The target is a WXG100 family type VII secretion target protein from Mycobacteroides, and the binder is an 86-residue minibinder. Every structure and every verdict on binding here comes from computation, not experiment.

Target sequence: MAERSYDLDAMQEHIDFLTKQIESLTDQAKNVERTAEGVLSQYEGQGAEKFMEASAEWRTKFAQHLESLGALRDRIKITHGNYLDARTKNREMFPGA

Starting design: MSEELKKLIKLLKEKIKEVKEEKKKASPELKKFLKILIQILKLMYFETKYFLKVLKAIEKGDYPEAIKFLEDYEEMEEKLMKKIEE

Folding the sequences together gives this model.
């Protein structure tokens, strides 16, 4: 049976992991977007139109999924804080030490 | 352009592997979160992979092929979303 304090530390580590993943993916998505803007002039006519459409759709969906990652991290943060609050109240009710 | 997309695809593949390993070690409660994280990363991986296919089709001037790859992605996205809803 795992300790509650050990579970809380693991949750904090996953919050930090998610934060780093979101930052890394956001930075790389910005690099893709900047590159797309920089190469747009290489496309003409129908090619430029399709490139713009595909790029915009990718950017929209990728951003939506980045928001989903942020929401997931926020849910873990809330759960983690609730466990911390419950542990603190238990220690206040039964001061042992 | 295709180099930047390949970098992102590789990064997403590596992150998926890392999260799968963390899931093996995670408590049951954290496994639920990590499972959702893996699904989101897979969606991001496939949308980027299909964008690369669309870009390559556009570079060849094969616009029907580009449209087909967009349709293929939508079908894949639907399948992945159904698994999340189970």
């Amino acid at each position: 049976m795992a300790e509650r304090s050990y579970d809380l530390d693991a949750m904090q580590e996953h919050i930090d992991f998610l934060t780093k993943q979101i930052e890394s993916l956001t930075d790389q998505a910005k690099n893709v977007e900047r590159t797309a803007e920089g190469v747009l002039s290489q496309y003409e006519g129908q090619g430029a139109e399709k490139f713009m459409e595909a790029s915009a759709e990718w950017r929209t969906k990728f951003a939506q999924h980045l928001e989903s990652l942020g929401a997931l991290r926020d849910r873990i943060k809330i759960t983690h804080g609730n466990y911390l609050d419950a542990r603190t109240k238990n220690r206040e009710m039964f001061p042992g030490a | 352009m295709s180099e930047e997309l390949k970098k992102l695809i590789k990064l997403l593949k590596e992150k998926i592997k890392e999260v799968k390993e963390e899931k093996k070690k995670a408590s049951p409660e954290l496994k639920k979160f990590l499972k959702i994280l893996i699904q989101i990363l897979k969606l991001m991986y496939f949308e980027t992979k299909y964008f690369l296919k669309v870009l390559k089709a556009i570079e060849k001037g094969d616009y029907p092929e580009a449209i087909k790859f967009l349709e293929d992605y939508e079908e894949m996205e639907e399948k992945l979303m159904k698994k999340i809803e189970e």

The design lays its first two helices along the helical target. From helix 1, L5, L8, L11 and L12 cover the target's L25, V32, W58 and F62. Helix 2 runs the length of the site, from the target's A10 and Y83 at one end to its Y43 at the other, while helix 3 adds salt bridges to the target's K61. Each step tries one or more binder replacements on the best design so far, called the template.

What does T48->M do to the interaction with the target?

Result: It loosens the predicted interaction, and the template stays. The binder's T48 hydrogen-bonds to the target's W58. Methionine gives up that bond and lies against the target's W58 and F62 instead. The whole pose shifts, with the binder's L8 also leaving W58, which suggests that a small polar side chain fits here better than a long greasy one.

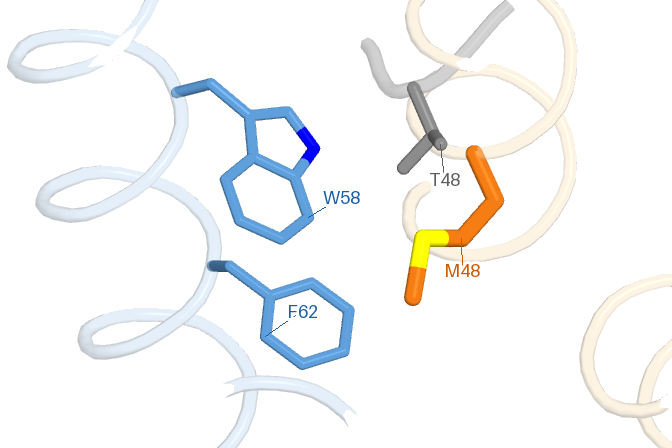
T48->M beside the target's W58 and F62, with the old side chain gray, the new one orange and target residues blue. Each close-up shows one of several predicted models, with close polar atoms joined by dashes; only those that persist from model to model count as bonds in the text.

How does L30->M affect affinity for the target?

Result: It raises predicted affinity, and M30 enters the template. Leucine touches the target's A10, whereas methionine reaches its H14 and I76. A longer, unbranched side chain may settle more easily between the target's helices. Elsewhere, the binder's K15 gains a hydrogen bond to the target's S24, though the binder's L34 and M44 lose some packing.

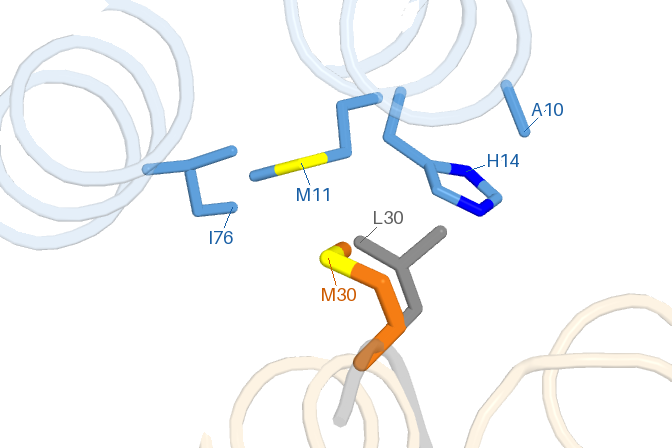
L30->M with the target's A10, M11, H14 and I76.

Should we worry about what L11->F does to binding?

Result: No, it is expected to enhance binding, and F11 is carried forward. Both side chains rest on the target's L25, so the contacts give no simple explanation, though the larger ring may cover that hydrophobic spot more fully. The binder's L34 and M44 recover their lost packing and its F33 reaches the target's T79, while its E4 stops hydrogen-bonding to the target's Q28.

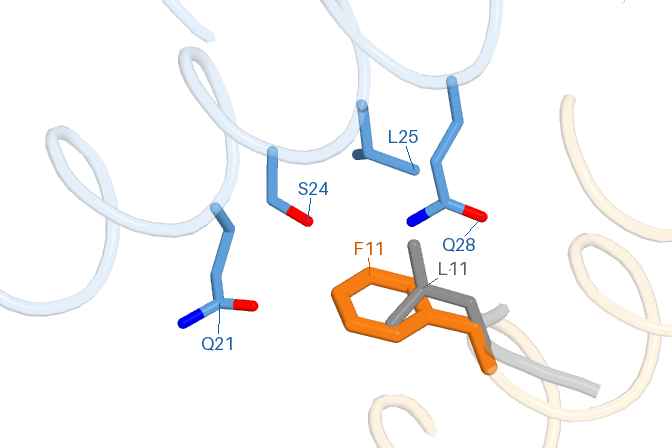
L11->F with the target's Q21, S24, L25 and Q28.

Suppose L37->T/Q39->L/E59->D are introduced together. What happens to binding?

Result: It likely improves, and all three join the template. Binder position 37 trades hydrophobic contact with the target's L18 and L72 for packing and a hydrogen bond with its H14. The binder's E59 only grazes the target's Y43, but the shorter D59 hydrogen-bonds to it. Position 39 has no lasting target contact before or after.

The binder's S27 also gains a hydrogen bond to the target's D7. These new polar contacts are a plausible source of the gain, but no single replacement can take the credit.

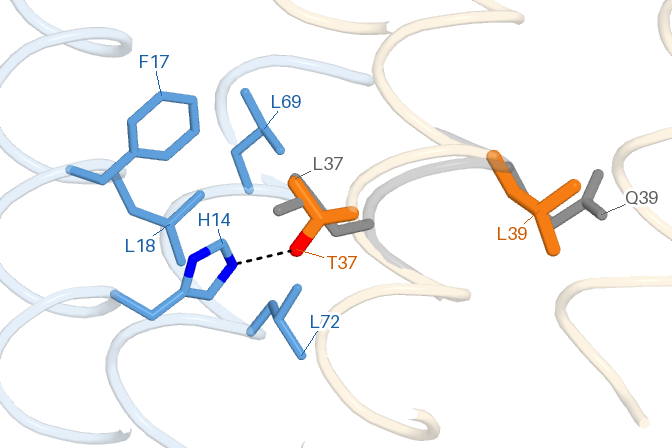
L37->T and Q39->L with the target's H14, F17, L18, L69 and L72.

True or false: with S27->N, the binder binds less well than the template?

Result: False; it is predicted to bind about as well, and the template keeps S27. Serine and asparagine both hydrogen-bond to the target's D7 from this binder loop, so either small donor seems to serve.

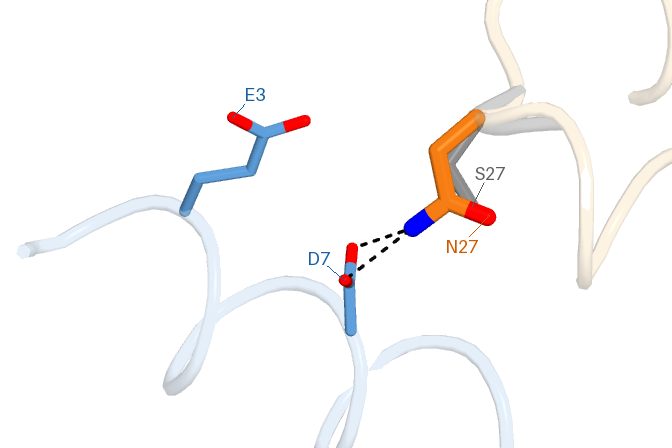
S27->N with the target's E3 and D7.

What does I40->N do to the interaction?

Result: Nothing notable; the modelled interaction holds, and the template is unchanged. The binder's I40 lies against the target's H65, S68 and L69, and asparagine keeps only L69. Despite its central location, this position does not appear to need a hydrophobic side chain.

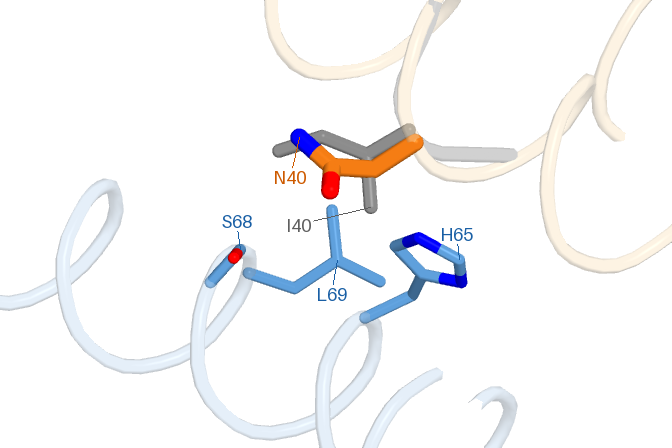
I40->N with the target's H65, S68 and L69.

How does L41->I/L43->R/F51->L affect affinity?

Result: It lowers predicted affinity sharply, and the set is discarded. Binder position 41 is at the fringe of the interface with either residue. R43 still meets the target's H65, as leucine does, but brings a positive charge. The binder's F51 spans the target's A54, S55 and W58, and the smaller leucine loses S55. Farther off, the bond from the binder's S27 to the target's D7 disappears.

Losing an aromatic ring beside the target's tryptophan could be costly, as could the added charge, but this step cannot separate them.

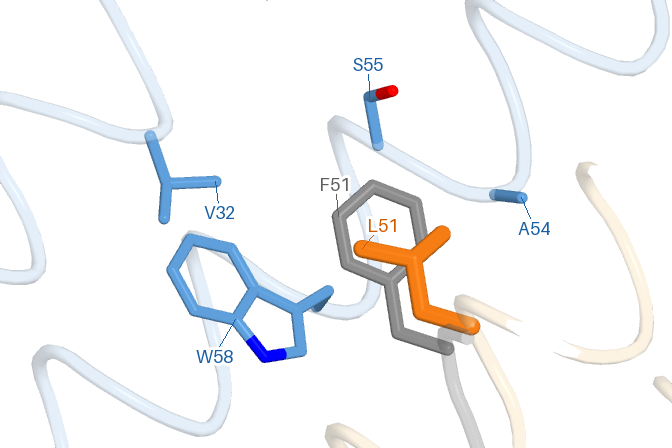
F51->L with the target's V32, A54, S55 and W58.

Should we worry about what L34->N does to binding?

Result: No, it seems to leave predicted binding alone, and the template keeps L34. That leucine leans on the target's H14, which asparagine hardly reaches. The binder's M30 moves into contact with H14, perhaps making up the difference.

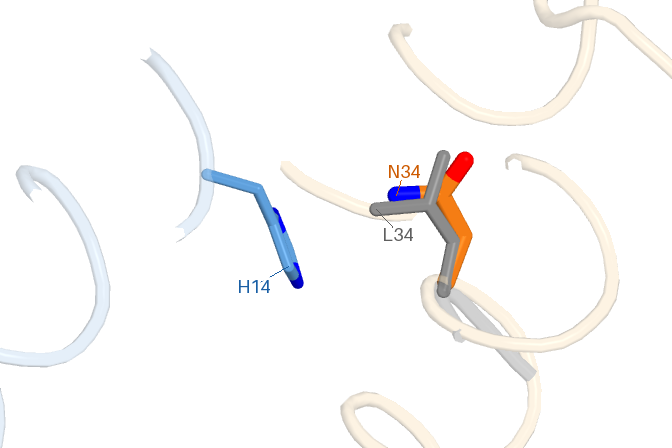
L34->N with the target's H14.

Suppose T37->H is introduced. What happens to binding?

Result: Probably little changes, so T37 stays. Histidine keeps the hydrogen bond to the target's H14, adds one to its Q21, and nestles against its F17, L18 and L72. The richer contacts bring no clear predicted gain. Both residues bond to H14, which may matter more than filling the space around it.

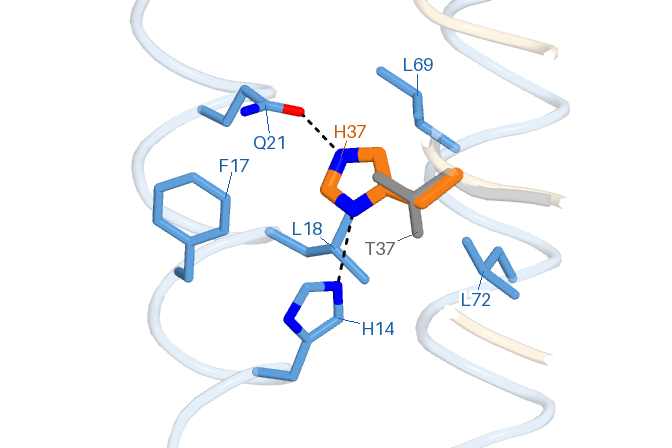
T37->H with the target's H14, F17, L18, Q21, L69 and L72.

True or false: with I36->L, the binder binds less well than the template?

Result: False; computed binding is about the same, and I36 remains. Both isomers touch the target's L72, which seems indifferent to where the side chain branches.

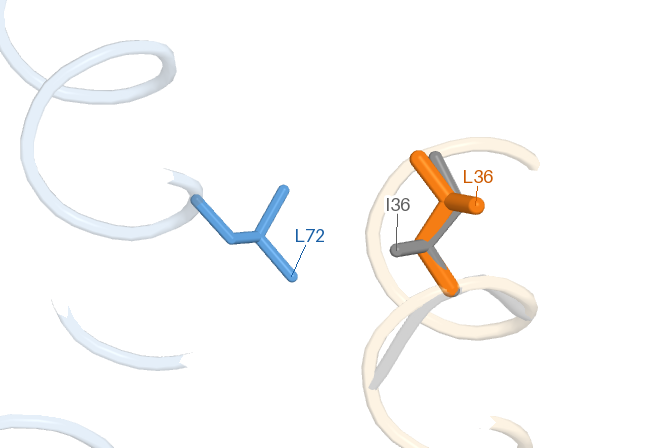
I36->L with the target's L72.

What does E4->K do to the interaction?

Result: The predicted interaction holds steady, and the template keeps E4. Glutamate sits against the target's T35. Lysine does too and also reaches its N31, while the binder's F11 loses touch with the target's Q28. These neighbors are uncharged, which may be why reversing the charge matters so little.

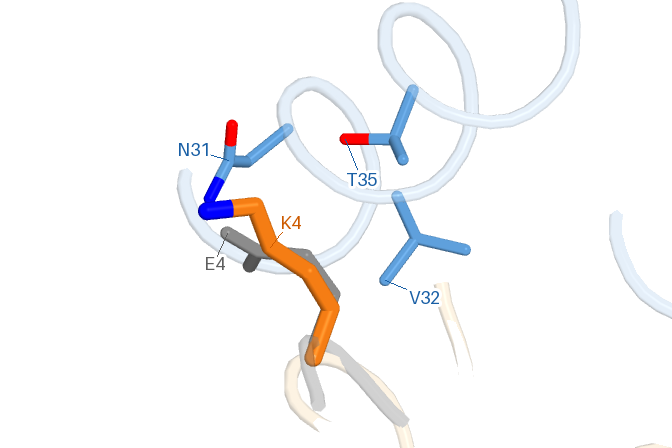
E4->K with the target's N31, V32 and T35.

How does L43->F affect affinity?

Result: It leaves predicted affinity essentially unchanged, and L43 stays. Either side chain rests against the target's H65, and the ring finds no new partner. Extra bulk is evidently tolerated here, though that does not settle whether the earlier arginine is.

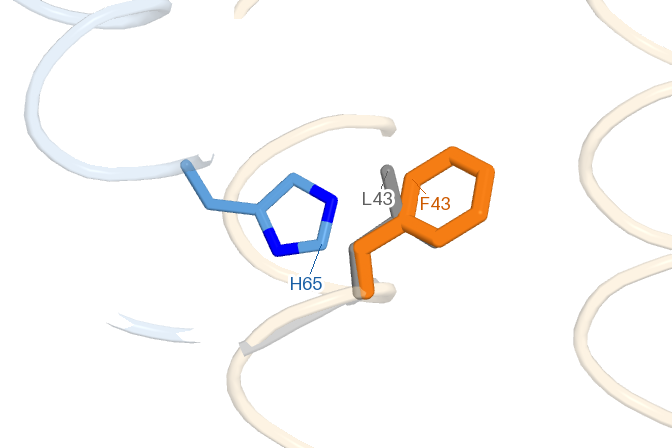
L43->F with the target's H65.

Should we worry about what L12->S does to binding?

Result: No, modelled binding hardly moves, and the template keeps L12. The leucine contacts the target's L25, which serine only brushes. The binder's F11 and M44 also cover L25, so this contact may be redundant.

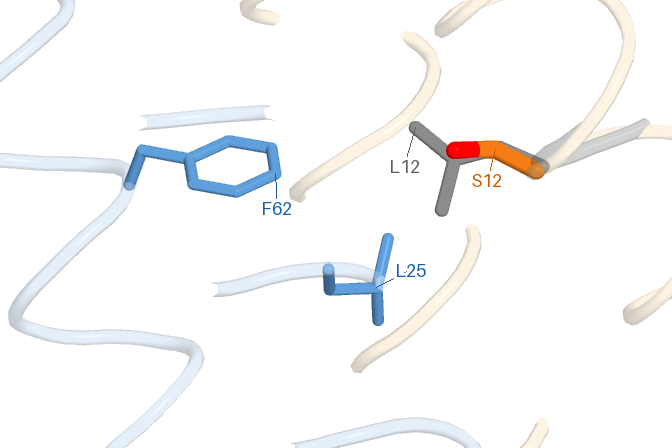
L12->S with the target's L25 and F62.

Suppose E47->M is introduced. What happens to binding?

Result: It probably stays much the same, and E47 remains. The glutamate lies along the target's K61 and F62 and hydrogen-bonds to its H65 and to the backbone of F62. Methionine loses those bonds but keeps the packing and extends it to the target's W58. The binder's Y73 takes over bonding to H65, so the gains and losses may cancel.

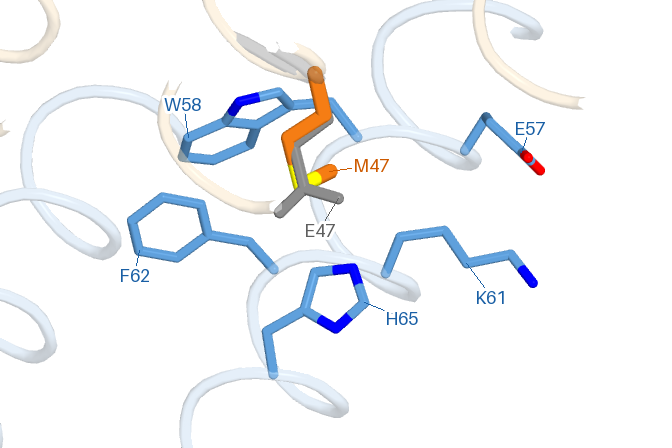
E47->M with the target's E57, W58, K61, F62 and H65.

True or false: with I40->Q, the binder binds less well than the template?

Result: False; it is expected to bind about equally well, and I40 stays. Glutamine keeps isoleucine's contacts with the target's S68 and L69 but drops H65. Like asparagine, it suggests that this position accepts a polar amide.

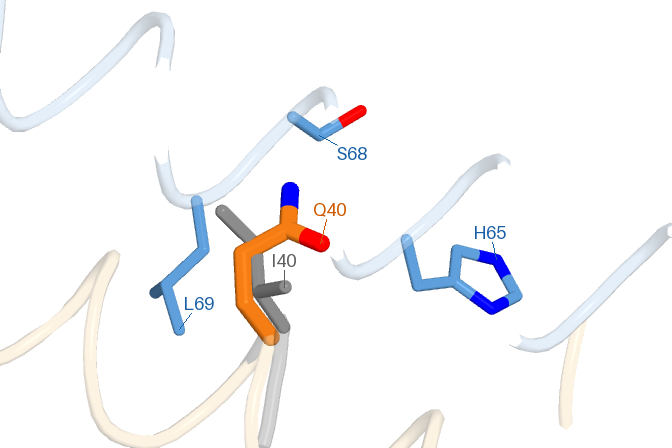
I40->Q with the target's H65, S68 and L69.

What does F11->E/T37->L/E47->N do to the interaction?

Result: It greatly loosens the predicted interaction, and none of the three is kept. The binder's F11 covers the target's L25 and Q28, whereas glutamate leaves L25 and scarcely meets Q28. L37 returns to the target's L18 and L72 but gives up the hydrogen bond to H14. N47 keeps the backbone bond to the target's F62 and touches its W58, but loses its K61 and H65.

Placing a charge beside the hydrophobic L25 is a likely problem, especially as position 11 responded to a lone replacement earlier. Still, the blame cannot be assigned to any one change.

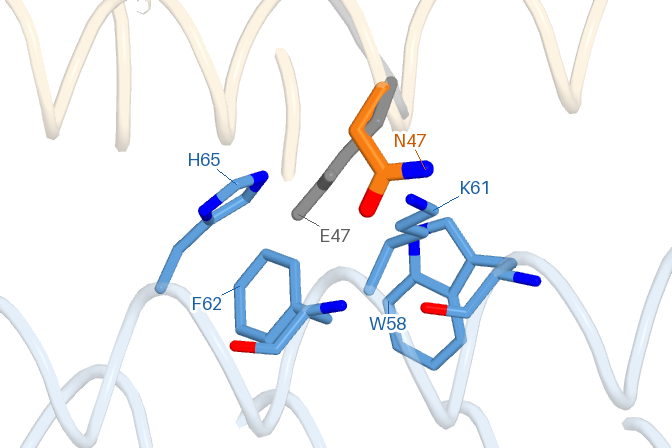
E47->N with the target's W58, K61, F62 and H65.

The best design overall carries L11->F/L30->M/L37->T/Q39->L/E59->D. It is predicted to bind far better than the starting design, and its modelled interface is a confident one.

Final design: MSEELKKLIKFLKEKIKEVKEEKKKASPEMKKFLKITILILKLMYFETKYFLKVLKAIDKGDYPEAIKFLEDYEEMEEKLMKKIEE

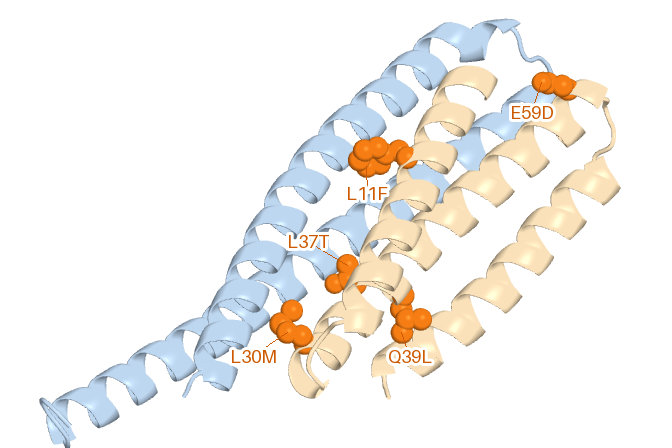
The final complex, with the target pale blue, the binder pale orange and the side chains that differ from the start as orange spheres.

What does this target want from a binder? The predictions favor hydrophobic cover for its L25, W58 and F62, supplied by binder positions 8, 11, 44 and 51, although 8 and 44 are never varied. The clearest preferences are phenylalanine over leucine at 11, flexible methionine over leucine at 30 near the target's A10 and M11, and threonine over methionine at 48, where it hydrogen-bonds to the target's W58.

With less certainty, they favor a hydrogen-bonding residue at 37 for the target's H14, either threonine or histidine, and aspartate at 59 for its Y43. Binder positions 4, 12, 27, 34, 36, 40, 43 and 47 each tolerate at least one lone replacement, with no clear predicted gain.

The predictions argue against methionine at 48 and strongly against the combinations L41->I/L43->R/F51->L and F11->E/T37->L/E47->N. Both combinations remove a phenylalanine from the interface and introduce a charge at a hydrophobic position, so the cautious choice is to keep the binder's rings at 11 and 51 and leave position 43 uncharged.